# Tuning a nanobody against a small secreted protein

The target is a small secreted protein, or possibly one domain of it.

Target sequence: MKATSILAGILASSAAAMPAHTIQPDQVLETSAEFAAQFNPAPVPRWTVHEARRACAQDDSLCTWRFLMDTHVAATTDVTFVVRGPGASRNSGEAQNVGDFTFTSGYDAAGFTTFAAVDNRRGLIAFPAYSDADVADGRVAGDRDYDVYYVRS

Its site combines a helical stretch around F35, nearby F39 and F127, a strand running through T104 to D108, and a polar loop from N91 to A95.

Starting nanobody: QVQLQESGGGLVQAGGSLRLSCAASGRTSNLFLMAWFRQTPGKEREFVAAIMVDLGITLYADSVKGRLTISRGNAKNTVSLQMNVLKPDDTAVYYCAASNGFLIRRFDYWGQGTQVTVSS

The predicted pose of the binder on its target:
Amino acid sequence: MKATSILAGILASSAAAMPAHTIQPDQVLETSAEFAAQFNPAPVPRWTVHEARRACAQDDSLCTWRFLMDTHVAATTDVTFVVRGPGASRNSGEAQNVGDFTFTSGYDAAGFTTFAAVDNRRGLIAFPAYSDADVADGRVAGDRDYDVYYVRS
Amino acid sequence: QVQLQESGGGLVQAGGSLRLSCAASGRTSNLFLMAWFRQTPGKEREFVAAIMVDLGITLYADSVKGRLTISRGNAKNTVSLQMNVLKPDDTAVYYCAASNGFLIRRFDYWGQGTQVTVSS
Repeated sequence: MKATSILAGILASSAAAMPAHTIQPDQVLETSAEFAAQFNPAPVPRWTVHEARRACAQDDSLCTWRFLMDTHVAATTDVTFVVRGPGASRNSGEAQNVGDFTFTSGYDAAGFTTFAAVDNRRGLIAFPAYSDADVADGRVAGDRDYDVYYVRS
Repeated sequence: QVQLQESGGGLVQAGGSLRLSCAASGRTSNLFLMAWFRQTPGKEREFVAAIMVDLGITLYADSVKGRLTISRGNAKNTVSLQMNVLKPDDTAVYYCAASNGFLIRRFDYWGQGTQVTVSS
């Protein structure tokens, strides 16, 4: 467990003014990697997410994510993941099961979505992440590789 | 707009146990993480444990692993910290925190804290 070293820099209270550090949209992978460092690396191939895209209803009542999850050791999983509004493009998404995986998502005010992708059979997790710019206007993101961790240490 | 309320702090002898609770209220549908931090006077606030609310997946600081357990409560948006085999070094104010996302350098919401005192 490496939680103490990474989270030691988080000093906040409900009343304290912490300096706001704006995360540039192109830094999304670095931010999700800092979170993932709390987990123990697993000795498996990195997972590749192919063709990630998001479509949101005009009134922001619903956003639908589509992507292919490729572990490189099993058939690719075709994922549909739904985030509900109001304000769906800025919401977290509750857990949804697709094949052997469970997905959930969080939204960070710096303008990016991070998934927790759990392979339930093997007890593995990865954290795919996409900026608002990555998926703006129906854009399809290019392939991204993600390090894989044990769910439990 | 989330409010967090801790409870369960108090005085306990070394080797004893306490159970802290934190309840979130307000606009809680967007919470992704809940966590416990602790702080002693003159030191920086330190991470203790976190849980991904929907997945139940937990993280622990090395200093507390095996002795402290974070879990979801029976009510929605409630978490507990079970504290066993307490040591004087565990004396601190324990804060509940919550976040809508994964940004580890910043939690969006904080409680007022609950004092835990472990006597030798």

Every binding outcome here is judged from a predicted structure, so structures and outcomes alike are computed, not measured. Numbering is sequential along each chain, with no antibody scheme. Each variant makes two swaps in the best nanobody so far, called the template.

## 1. F32L and F107V

Binder F32 in CDR1 rests on target T104, S105 and G106, while F107 in CDR3 has no steady partner. Are these swaps a good or bad idea for binding?

Result: Neither, really. Predicted binding holds steady, and the template stays. In a shifted pose, L32 trades target T104 for S92, suggesting that leucine can stand in for the ring.

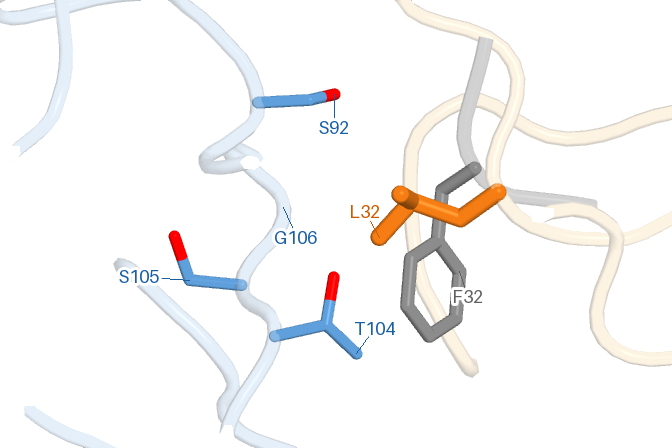
F32L, with the old side chain gray, the new one orange, and target S92, T104, S105 and G106 blue. Each close-up shows one of several predicted models, with close polar atoms joined by dashes; the text goes by what most predictions agree on, which may be fewer bonds.

## 2. F32Y and F102I

Binder F32 lies along the target strand. F102 in CDR3 contacts target F35, G106, T114 and F127, and its backbone hydrogen-bonds to D108. Would these swaps be a gain or a loss?

Result: A predicted gain, making this the template. The pose shifts, Y32 keeps target S105 and G106, and I102 sits among target S32, F35, F112 and T114. A smaller, branched side chain may fit that aromatic patch better, though neither swap is tested alone.

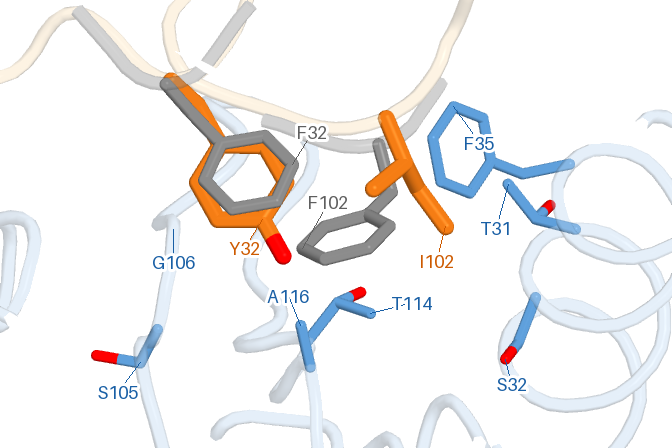
F102I and F32Y near target S32, F35, S105, G106 and T114.

## 3. D54E and L55F

In CDR2, D54 hydrogen-bonds to the backbone of target A95, and L55 touches target T104 and V118. Is it true that these swaps leave binding unaffected?

Result: No, predicted binding drops sharply. E54 loses the hydrogen bond and lies against the similarly charged target E94, while F55 adds target T102 and A116. Repulsion or crowding may outweigh the extra contact.

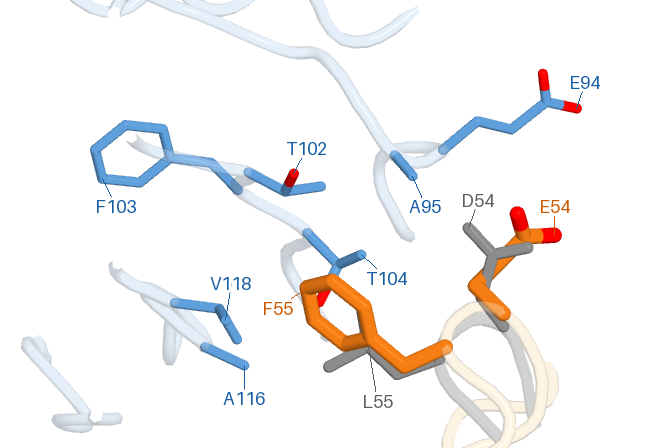
L55F and D54E near target E94, A95, T102, T104 and V118.

## 4. T58Y and N100Y

T58 in CDR2 grazes target R152 and S153, and N100 in CDR3 pairs backbone to backbone with target Y107. Where does this variant stand relative to the template?

Result: Far behind in predicted binding. Y58 has no lasting contact and Y100 keeps the backbone bond. Binder I102 loses target S32 and binder M52 gains target F35, but these changes do not explain so large a drop.

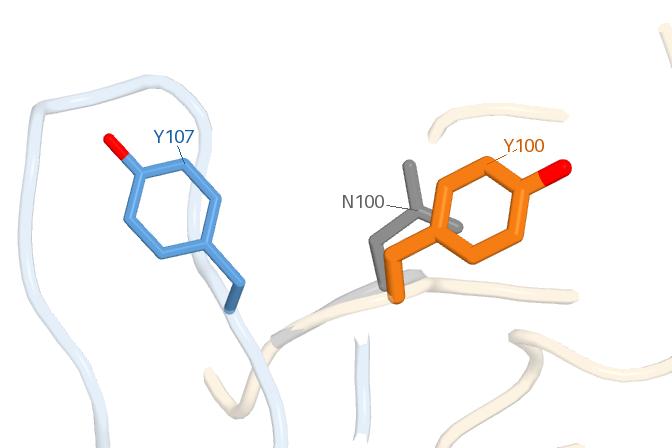
N100Y beside target Y107.

## 5. S29A and N30D

In CDR1, S29 brushes target S92, while N30 hydrogen-bonds to target N91 and, through its backbone, S92. Is this variant affinity-enhancing, affinity-reducing or neutral?

Result: Strongly affinity-reducing, as modelled. The pose moves, A29 remains peripheral, and D30 only skims the loop. The lost hydrogen bonds are a likely cause, since aspartate lacks asparagine's side-chain donor and adds a charge.

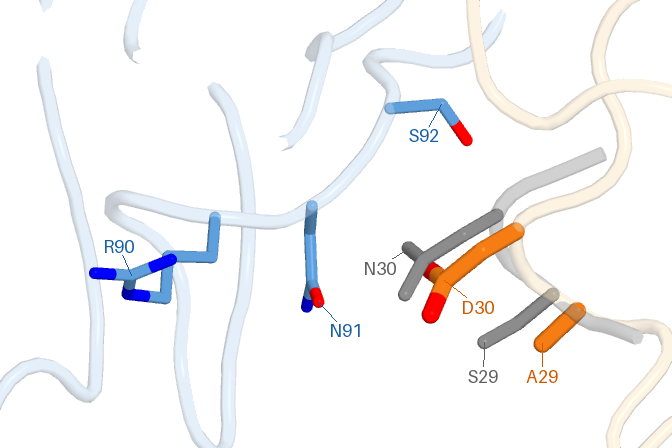
N30D and S29A near target R90, N91 and S92.

## 6. Y32F and I104W

Binder Y32 touches target S105 and G106, and I104 in CDR3 touches target I6, I10, F35 and Q38. Good idea or bad idea?

Result: Good idea. Predicted affinity rises, and this becomes the template. F32 regains target T104, while W104 keeps only target F35 and Q38. Removing the hydroxyl may seat the ring better, or tryptophan may suit the helix.

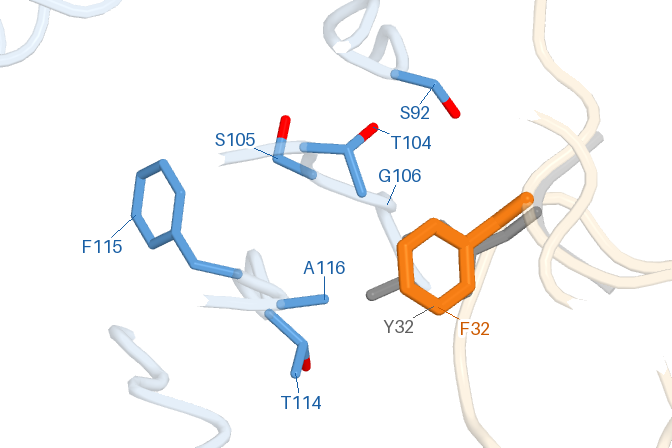
Y32F near target T104, S105 and G106.

## 7. G101R and L103K

In CDR3, G101 lightly touches target G106, Y107 and D108. L103 leans on target D108 and F112, with a backbone hydrogen bond to D108. Is this pair a gain or a loss?

Result: A large predicted loss. Both new residues form salt bridges with target D108, but K103 loses target F112, binder F32 leaves target S105 and G106, and binder N100 loses its bond to target Y107. The long, charged side chains probably disrupt the close fit along the strand.

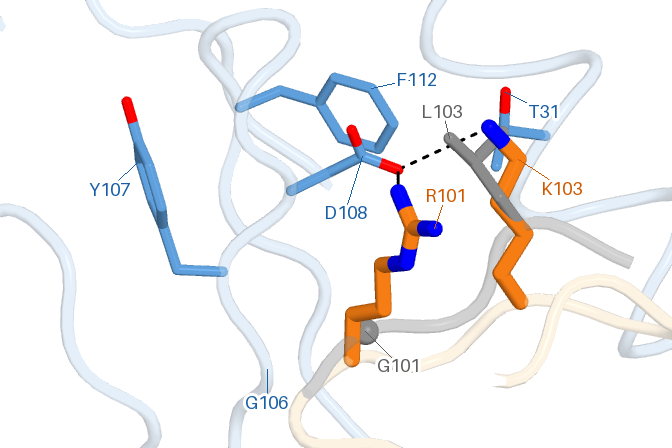
L103K and G101R near target T31, Y107, D108 and F112.

## 8. L31F and F32S

L31 in CDR1 has no steady contact, whereas F32 covers target T104, S105 and G106. Would these swaps leave binding unaffected?

Result: No, binding is predicted to drop. In an altered pose, binder S32 hydrogen-bonds to the backbone of target S105. That bond seems a poor substitute for a large hydrophobic side chain, although L31F may also contribute.

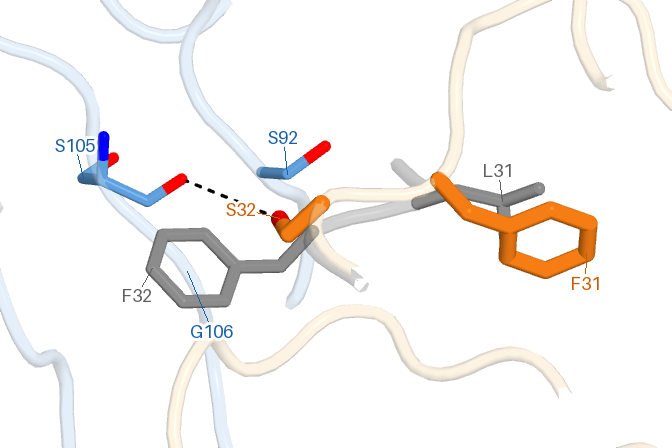
F32S and L31F near target S92, S105 and G106, with the old binder laid onto the new pose.

## 9. L55Y and I57M

In CDR2, L55 meets target T104, and I57 meets target F39 and V151. Where does this variant stand against the template?

Result: Well behind, by prediction. The pose shifts, Y55 trades target T104 for T102 and V118, and M57 adds target I125. Binder N100 and I102 lose target S92 and T31, respectively. As in variant 3, a ring at position 55 may be too bulky.

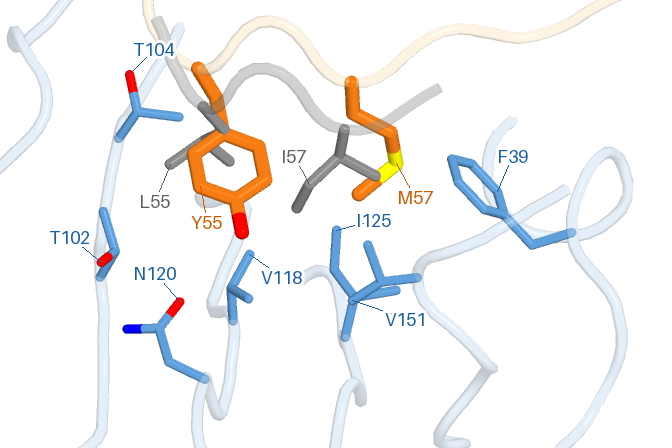
I57M and L55Y near target F39, T102, T104, V118, I125 and V151.

## 10. N30S and G101N

Binder N30 hydrogen-bonds to target N91 and S92, and G101 skims target G106 to D108. Do these swaps enhance affinity, reduce it or neither?

Result: They reduce predicted affinity. S30 scarcely reaches the loop. N101 hydrogen-bonds to target D108, but binder I102 loses its own backbone bond to that residue. The new bond apparently fails to repay the lost contacts.

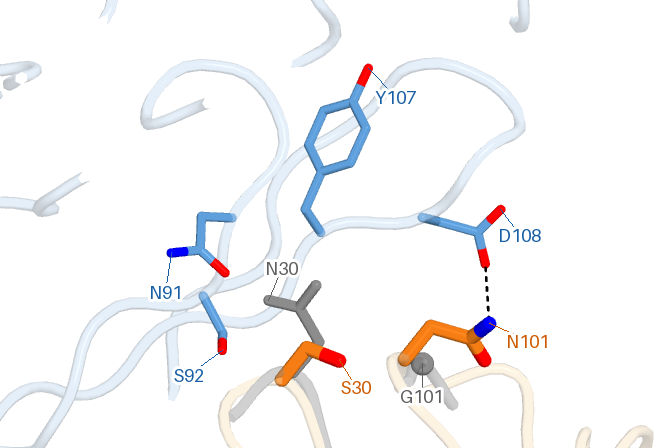
N30S and G101N near target N91, S92, Y107 and D108, with the old binder laid onto the new pose.

## 11. L31F and F107N

Neither binder L31 nor binder F107 touches the target consistently. Is swapping them a good or bad idea?

Result: A good idea. Computed affinity rises, giving a new template. The pose shifts and N107 meets target A109, while F31 still has no steady partner. Binder R27, F32 and L55 gain target S92, A116 and V118, respectively, though other bonds to S92 lapse and binder W104 leaves target F35. The benefit may come from reseating the whole nanobody, and neither swap can claim it alone.

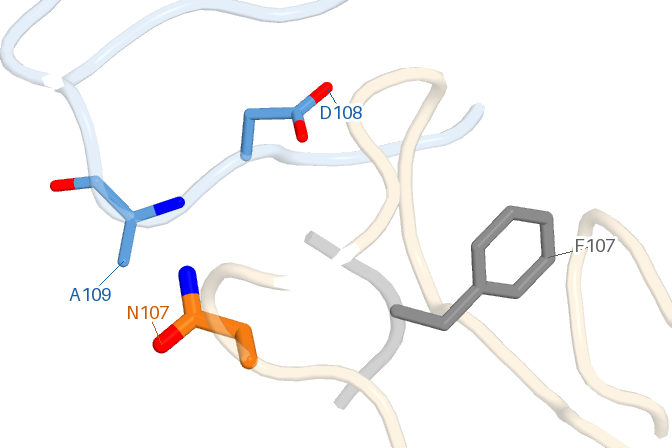
F107N near target D108 and A109, with the old binder laid onto the new pose.

## 12. I102F and R106A

Binder I102 contacts target T31, F35, F112 and T114, and its backbone bonds to D108. R106 in CDR3 has no regular contact. A gain or a loss?

Result: A large predicted loss. In a changed pose, F102 gains target F127 but loses T31, F112 and the D108 bond. Binder L103 also loses target F112, suggesting that the ring displaces CDR3.

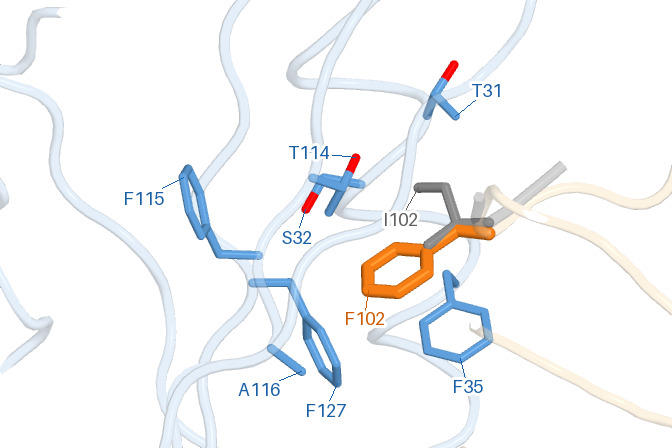
I102F near target T31, F35, T114 and F127.

## 13. L59Q and G101N

L59 in CDR2 rests on target Q38 and F39, and binder G101 now pairs backbone to backbone with target Y107. Is binding unaffected by these swaps?

Result: No, modelled binding falls steeply. Q59 keeps the same neighbors. N101 loses the backbone pairing and hydrogen-bonds to target T114 and the F112 backbone, while the pose shifts and binder I102 loses target D108 and F112. Position 101 may have no room for a side chain, though polar Q59 could also hurt.

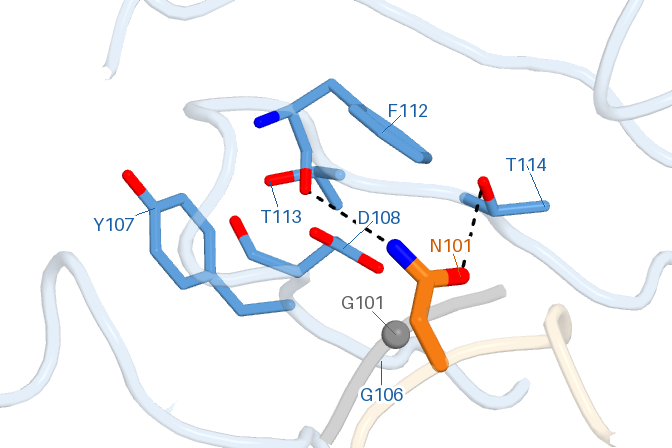
G101N near target Y107, D108, F112 and T114.

## 14. I102F and R106G

Binder I102 sits among target T31, F35, F112 and T114 and bonds to D108, while R106 lacks a steady partner. Where does this variant stand?

Result: Behind the template in predicted binding. The pose moves, F102 retains only target F35 and T114, and binder G106 grazes target A109. Binder L103 loses target T31, F112 and its D108 bond. As in variant 12, the ring is the likely cause, though it is not isolated.

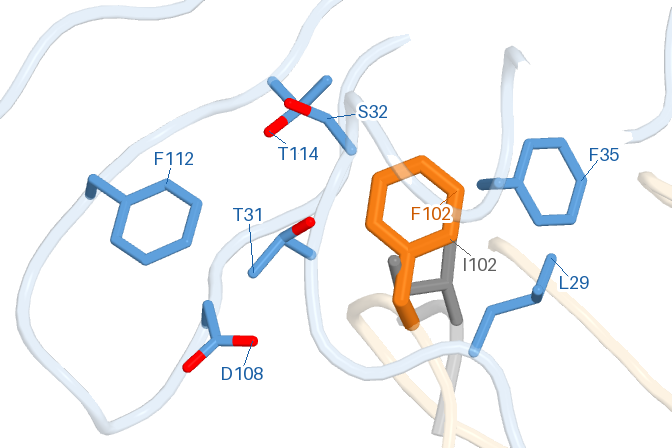
I102F near target T31, F35, D108, F112 and T114.

## 15. G101P and R105Y

Binder G101 shares a backbone hydrogen bond with target Y107, and R105 in CDR3 has no stable contact. Is this variant affinity-enhancing, affinity-reducing or neutral?

Result: Strongly affinity-reducing, by prediction. P101 touches target D108 but loses the Y107 bond, and Y105 just brushes target T4. The pose shifts and binder F32 loses target G106. Proline's rigid ring and missing backbone NH probably prevent the pairing.

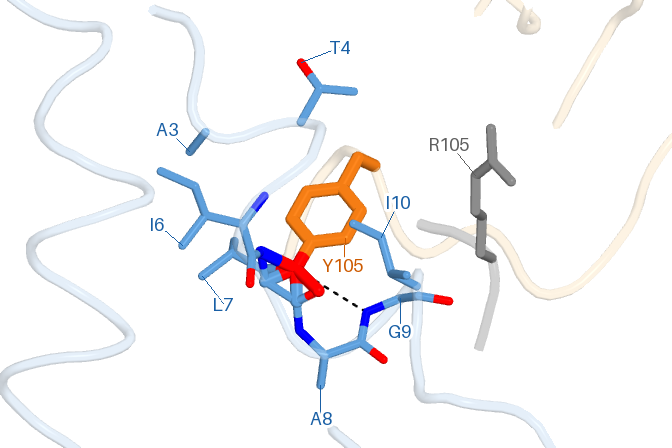
R105Y near target T4, I6 and L7, with the old binder laid onto the new pose.

## What this target wants

Variant 11 is the best design overall, with a confidently modelled interface and far better predicted binding than the start. It carries L31F, F102I, I104W and F107N, with position 32 back to phenylalanine.

Final sequence: QVQLQESGGGLVQAGGSLRLSCAASGRTSNFFLMAWFRQTPGKEREFVAAIMVDLGITLYADSVKGRLTISRGNAKNTVSLQMNVLKPDDTAVYYCAASNGILWRRNDYWGQGTQVTVSS

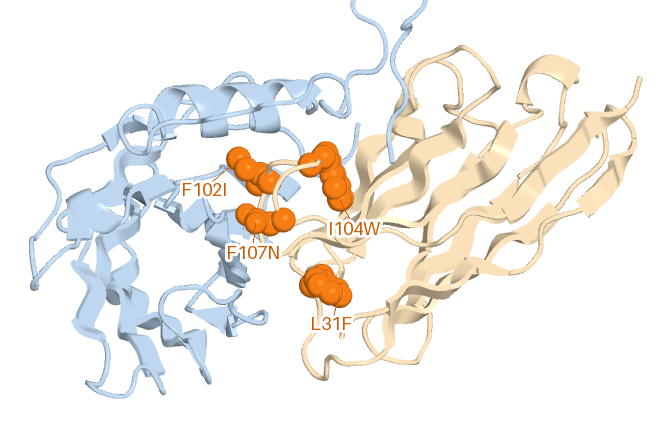
The final complex, with the target pale blue, the binder pale orange, and side chains that differ from the start as orange spheres.

Because the swaps come in pairs, preferences at single positions are inferences. In CDR3, the predictions favor N100 and G101 pairing with the backbone of target Y107. They also favor aliphatic I102 and L103 against target T31 and F112, with their backbones bonded to target D108.

In CDR1, they favor a large hydrophobic residue at 32 over the target strand, and asparagine at 30 beside the polar loop. In CDR2, they favor short D54 at target A95 and leucine at 55, while binder M52, I57 and L59 surround target F39. Binder F31, W104 and N107 accompany gains, but their individual roles are uncertain.

The predictions disfavor variants that replace binder G101 or N30, put rings at 55 or 102, or shrink 32 to serine. New salt bridges and hydrogen bonds appear not to pay when they disturb the fit along the target strand.